Q: My target is an eL8/eL30/eS12/Gadd45 domain-containing ribosomal protein from Staphylococcus felis: MNHQSFLNFLGIAMRAGKVKTGEAVILTELKKKQLKLVLIAKDASKNTQHQMINKCNTYQIPYRIVCDRFELGNALGKSARVNVGITDQGFAKKLISMIDE

The starting binder is an antibody Fv: VH: DVQLQESGPSLVKPSQTLSLTCSVTGDSITSDSWSWIRKFPGNRLEYMGYVFSDGSARYNPSLKSRISITRDTSKNQYYLDLNSVTTEDTATYYCANFHQEYWGQGTLVTVSA VL: DIVLTQSPATLSVTPGNSVSLSCRASQSVGKDLHWYQQKSHESPRLLIKAASTRASGIPSRFSGSGSGTDFTLSINSVETEDFGMYFCQQMSKFPITFGGGTKLEIK

How does it sit?

A: All structures and binding changes here are computed predictions, not observations. H: and L: mark the binder's heavy and light chains, each numbered sequentially; unprefixed residues are the target's.

H:Tyr50, H:Arg58, H:Phe98, L:Phe94 and L:Ile96 gather around the target's helical Phe70. In the target's loops, H:Arg58 forms a salt bridge with Asp68, H:Tyr50 and H:Ser33 hydrogen-bond to Asp43, and H:Phe52 rests against Lys42, Asp43 and Asp68. CDR-L3 holds the backbone of Lys78 and Ala80.

Q: What would you expect from L:D32N in the first trial?

A: Expect weaker binding. L:Asp32, in CDR-L1, only grazes Ser79. Asparagine removes the charge at similar size, but the variant has no reliable pose, and that faint contact doesn't explain the loss.

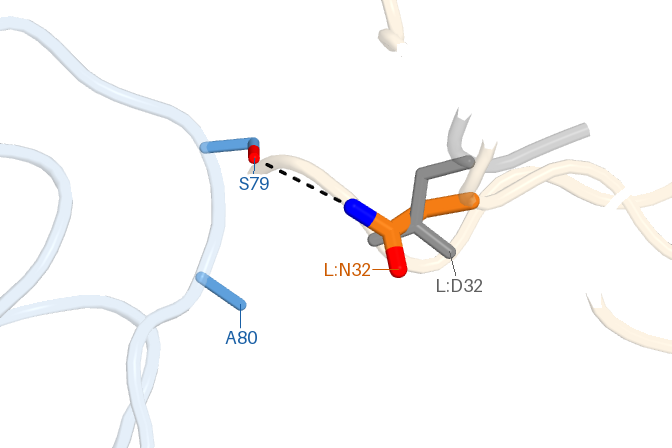
L:D32N near Ser79 and Ala80, with the old side chain gray, the new one orange and target residues blue. Each close-up shows one of several predicted models, with close polar atoms joined by dashes; the text counts only contacts that most of the models share.

Q: Judge H:R58I: does binding drop?

A: Yes, predicted binding drops sharply. H:Arg58, in CDR-H2, pairs with Asp68 and lies against Phe70. The variant cannot be placed confidently, but a short, neutral isoleucine cannot supply that salt bridge.

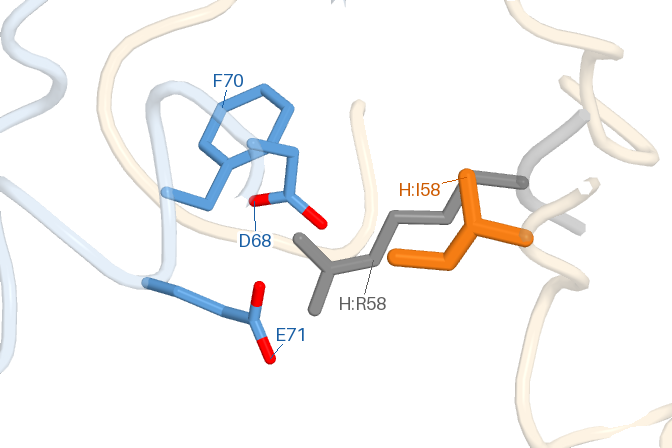
H:R58I beside the target's Asp68, Phe70 and Glu71.

Q: Is H:S31G with L:S92E better, worse or the same as the running best?

A: Far worse in prediction, with no dependable pose. H:Ser31 skims Ser45, Lys46 and Asn47, while L:Ser92 bonds backbone to backbone with Ala80. Glycine might loosen CDR-H1, or glutamate crowd CDR-L3; their effects can't be separated.

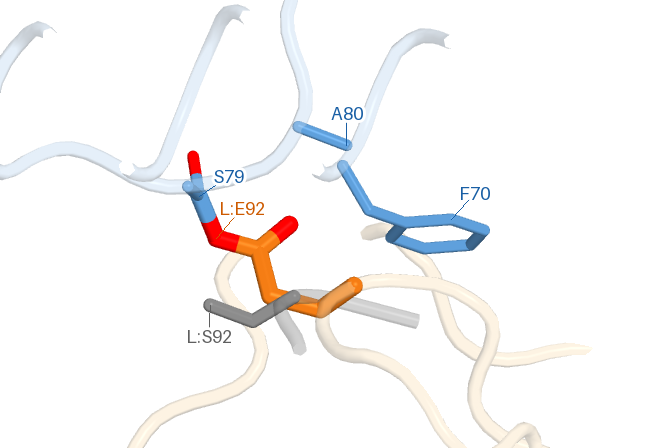
L:S92E near the target's Phe70, Ser79 and Ala80.

Q: What should I expect from H:R58H with L:K93F?

A: Likely weaker predicted binding. Histidine is shorter than arginine and mostly neutral, so probably a poor partner for Asp68. Replacing L:Lys93 may also disturb its hydrogen bond to the Lys78 backbone, though the new contacts are uncertain.

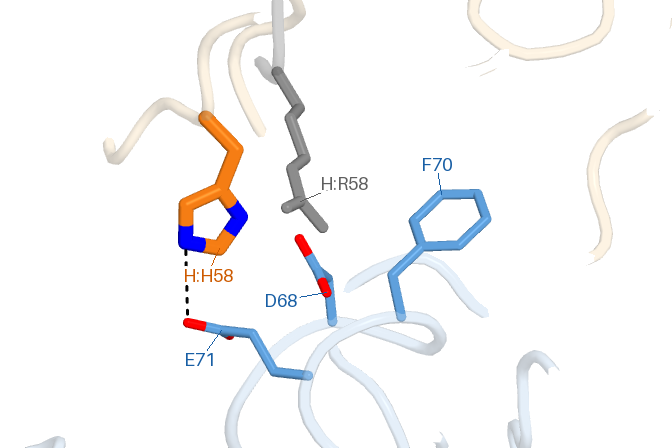
H:R58H beside the target's Asp68, Phe70 and Glu71.

Q: Does binding drop with H:S33R and H:F52W?

A: Yes, modelled binding falls steeply. H:Ser33 bonds to the Asp43 backbone, and H:Phe52 covers the same loop. No trustworthy pose emerges; both replacements are larger and may not fit there.

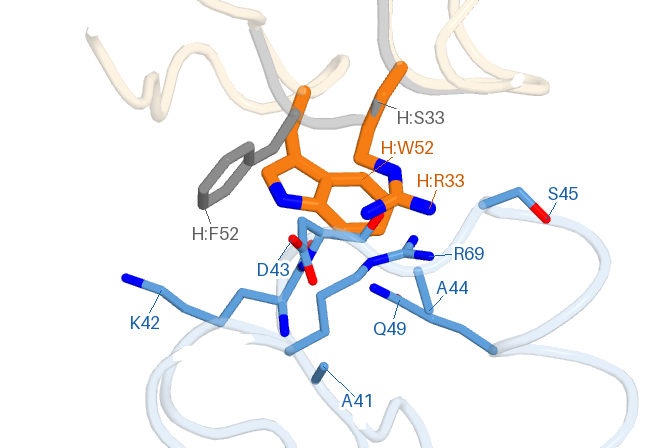
H:S33R and H:F52W laid onto the earlier pose, near the target's Lys42, Asp43 and Arg69.

Q: How does L:S92G compare with the running best?

A: About the same, as predicted. The bond to Ala80 uses only backbone, so glycine keeps it, and L:Asp32 gains a hydrogen bond to Ser79. The serine hydroxyl seems dispensable, but the mutation isn't kept.

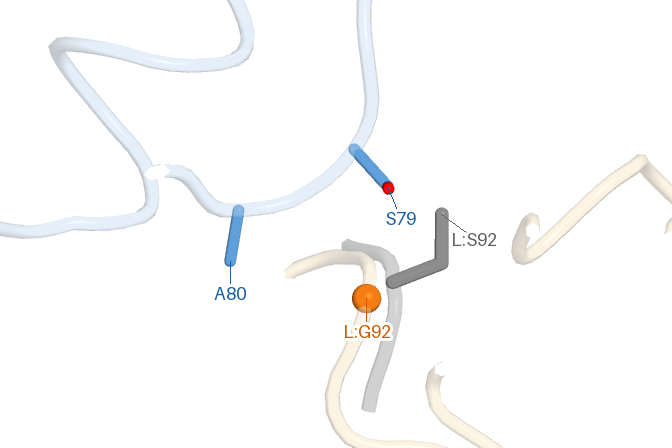
L:S92G beside the target's Ser79 and Ala80.

Q: What would you expect from H:R58M?

A: Expect much weaker binding. Methionine is long and flexible like arginine, but uncharged, and its pose is unresolved. Alongside isoleucine and histidine, it suggests that Asp68 needs a positive partner.

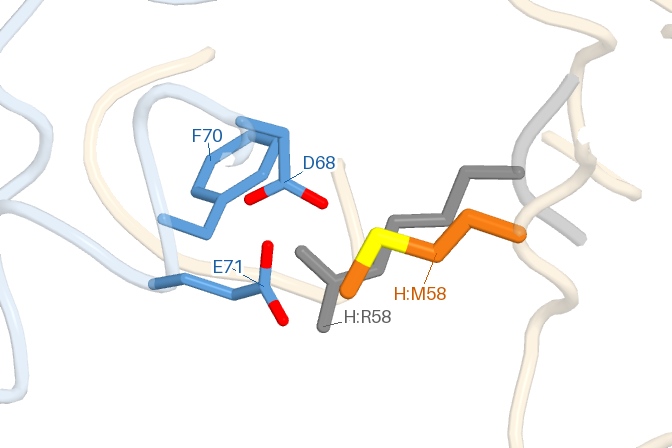
H:R58M near the target's Asp68, Phe70 and Glu71.

Q: Judge H:F52E with L:S92N: does binding drop?

A: Yes, computed binding drops heavily, leaving no clear pose. Glutamate would replace an aromatic face with negative charge beside Asp43 and Asp68, plausibly repelling them. The asparagine near Ala80 could also contribute.

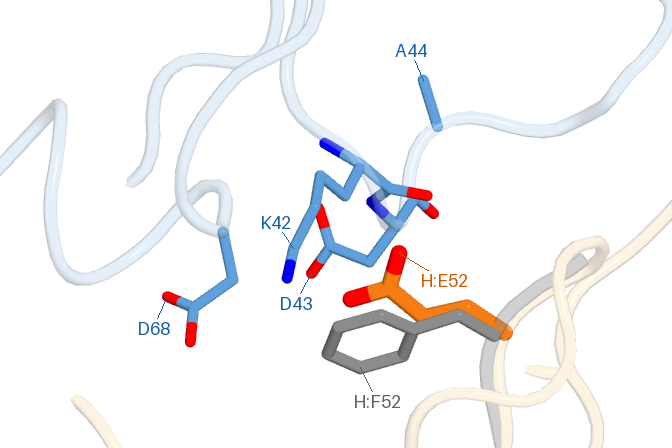
H:F52E laid onto the earlier pose, near the target's Lys42, Asp43 and Asp68.

Q: Is H:S53I with L:S92A better, worse or the same?

A: Better, by prediction, and it becomes the running best. H:Ser53 hardly reaches Lys42, Ala44 and Gln49, whereas isoleucine settles against Ser45 and Lys46. L:Ala92 keeps the Ala80 bond, although L:Lys93 loses its bond to Lys78. The added nonpolar surface may help, but neither mutation is tried alone.

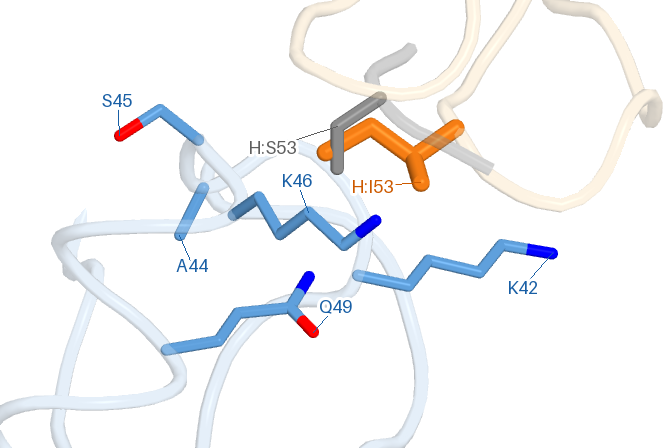
H:S53I among the target's Lys42, Ala44, Ser45, Lys46 and Gln49.

Q: What would you expect on adding L:G30E and L:D32N?

A: Expect much stronger binding; both carry forward. L:Gly30 has no lasting contact, but glutamate forms a salt bridge with Arg81 and lies against Ser79, hydrogen-bonding to its side chain and backbone. L:Asn32 also bonds to Ser79, where aspartate merely brushes Ala80. Elsewhere, L:Ala92 meets Ser79 and H:Ser33 bonds to the Asp43 backbone, while H:Ser56 loses a bond to Lys42.

L:D32N alone is unfavorable in the starting design, so either glutamate outweighs it or its effect depends on its neighbors. Perhaps it avoids having two negative charges close together.

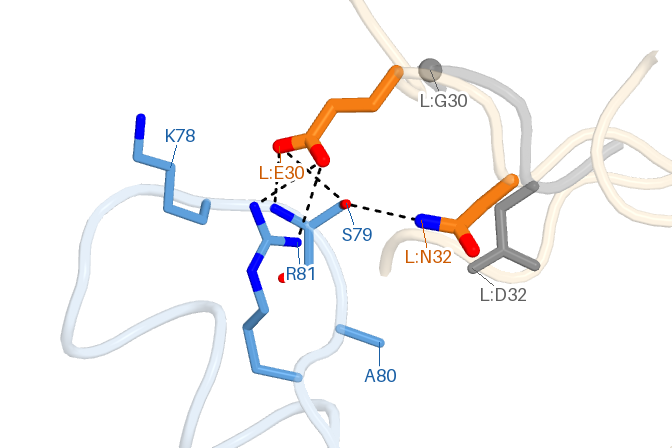
L:G30E and L:D32N along the target's Lys78, Ser79, Ala80 and Arg81.

Q: Does binding drop with H:T30S and H:F98L?

A: Yes, it is predicted to drop. Either residue at H:30 just grazes Lys46. In CDR-H3, H:Phe98 presses against Arg69 and Phe70, while leucine scarcely reaches Asp43 and Arg69. Losing the broad ring is the likelier cause, despite a new hydrogen bond from H:His99 to Arg69.

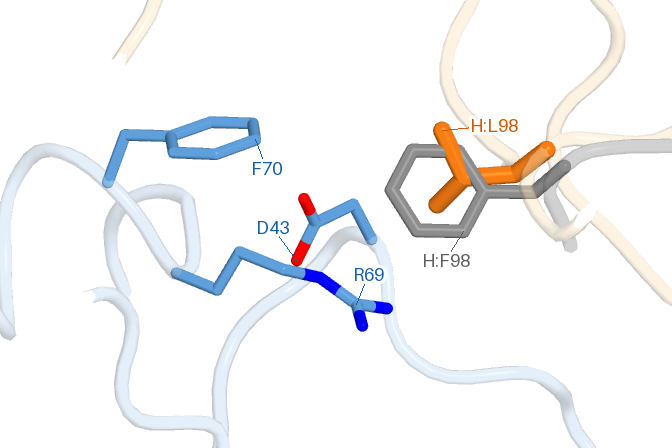
H:F98L near the target's Asp43, Arg69 and Phe70.

Q: How does H:I53L with L:I96F compare with the running best?

A: Far worse, as modelled. H:Ile53 contacts Ser45 and Lys46, and L:Ile96 contacts Phe70. Leucine branches differently and phenylalanine is bulkier, so either could spoil the fit, but there is no reliable pose to tell.

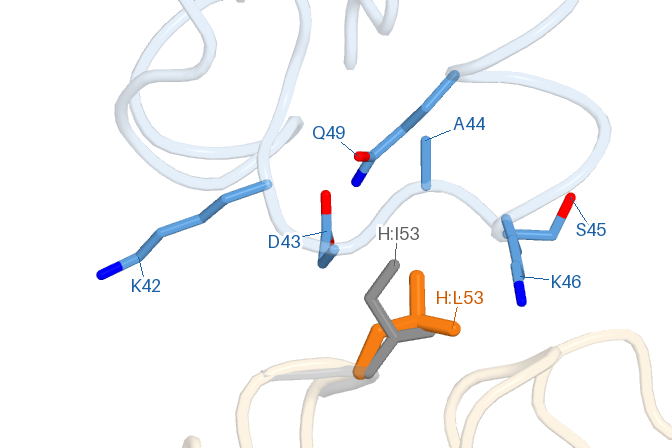
H:I53L laid onto the earlier pose, near the target's Ser45, Lys46 and Gln49.

Q: What would you expect from L:F94W?

A: Expect stronger binding, and this becomes the running best. Both rings rest on Phe70 from CDR-L3. No new partner accounts for the gain, though the larger indole may cover Phe70 more fully.

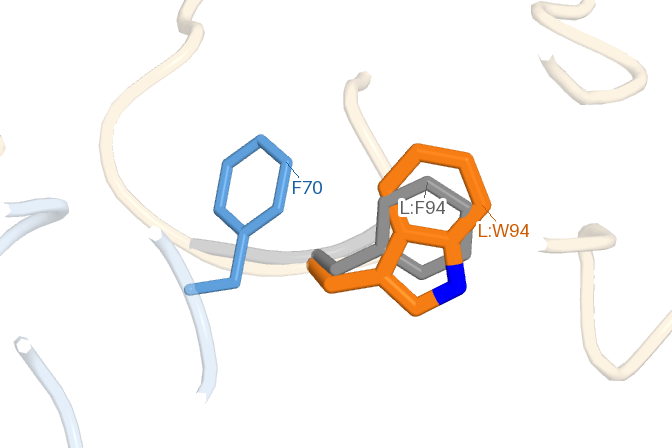
L:F94W beside the target's Phe70.

Q: Judge H:Y50L with H:F98A: does binding drop?

A: Yes, computed binding drops. Leucine lacks the hydroxyl for bonding to Asp43 and loses Phe70, while alanine leaves both Arg69 and Phe70. CDR-H1 contacts rearrange too: H:Asp27 gains a salt bridge with Lys46, H:Ser31 trades its backbone bond to Lys46 for packing, and H:Ser33 switches from Asp43 to Lys42. H:Ile53 also loses Ser45. The new contacts apparently cannot replace the two rings.

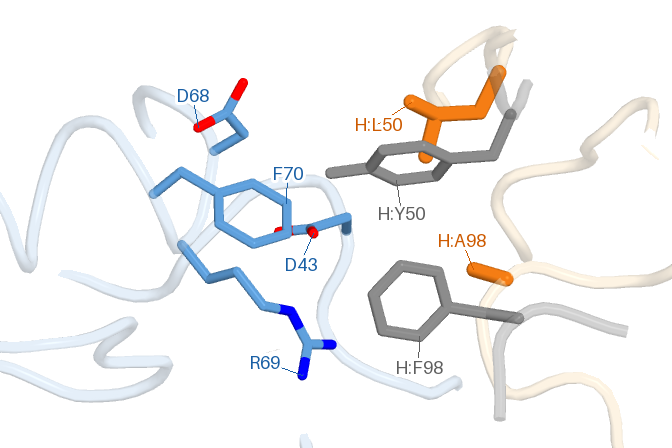
H:Y50L and H:F98A near the target's Asp43, Asp68, Arg69 and Phe70.

Q: Is H:D54A with H:S56V better, worse or the same?

A: Worse, in prediction. Both polar residues lightly touch Lys42, and their nonpolar replacements make no stable contact. H:Arg58 gains Phe70, but H:Phe52 leaves Asp68, and H:Ile53 leaves Ser45 and Lys46. The original pair may help position CDR-H2.

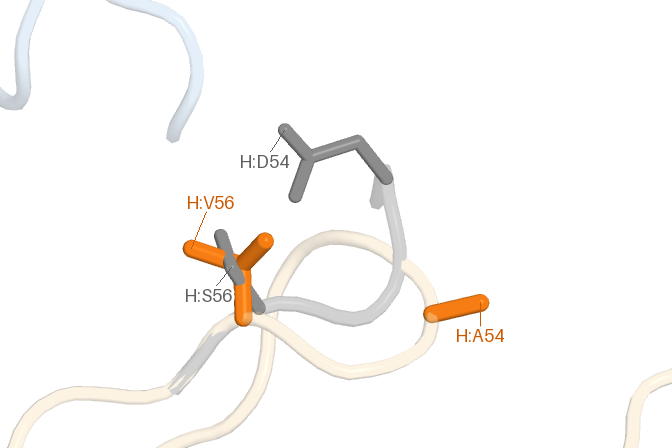
H:D54A and H:S56V, with the old binder laid onto the new pose and no target residue close enough to draw.

Q: What would you expect from L:K93M?

A: Expect roughly unchanged binding. In the running best, L:Lys93 again bonds to the Lys78 backbone, whereas methionine only brushes Phe70. That bond seems to matter little, and lysine stays.

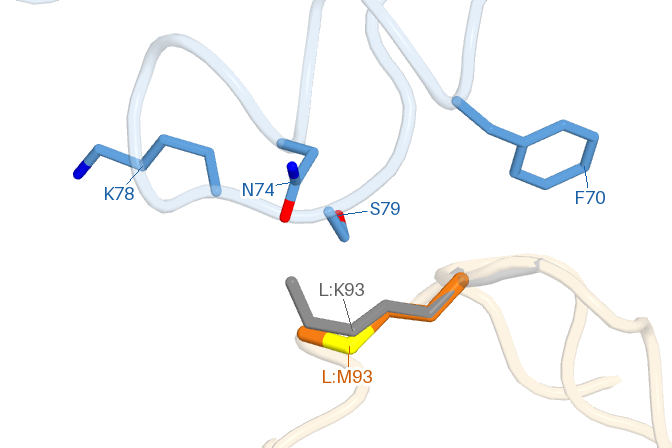
L:K93M near the target's Phe70, Asn74, Lys78 and Ser79.

Q: Which design is best overall?

A: The one carrying H:S53I, L:G30E, L:D32N, L:S92A and L:F94W, with a confidently modelled interface and far better predicted binding than the start: VH: DVQLQESGPSLVKPSQTLSLTCSVTGDSITSDSWSWIRKFPGNRLEYMGYVFIDGSARYNPSLKSRISITRDTSKNQYYLDLNSVTTEDTATYYCANFHQEYWGQGTLVTVSA VL: DIVLTQSPATLSVTPGNSVSLSCRASQSVEKNLHWYQQKSHESPRLLIKAASTRASGIPSRFSGSGSGTDFTLSINSVETEDFGMYFCQQMAKWPITFGGGTKLEIK

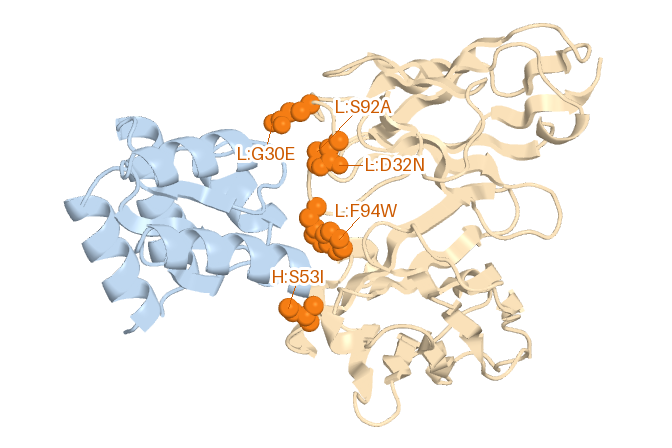
The final complex, with the target pale blue, the binder pale orange and side chains that differ from the start as orange spheres.

Q: What does this target want from a binder?

A: The predictions favor a largely aromatic enclosure for Phe70, made of H:Tyr50, H:Phe98, L:Trp94 and L:Ile96. Around Asp43 and Asp68, they favor positive H:Arg58, the hydroxyl of H:Tyr50, the ring of H:Phe52 and small H:Ser33. The loop from Ser79 to Arg81 suits acidic L:Glu30 together with neutral, polar L:Asn32 and a small residue at L:92, while nonpolar H:Ile53 covers Ser45 and Lys46.

They argue against removing the charge at H:58. With less certainty, because those mutations come in pairs, they also disfavor shrinking H:Tyr50 or H:Phe98, putting acid at H:52, adding bulk at H:33, H:52, L:92 or L:96, and making H:Asp54 and H:Ser56 nonpolar.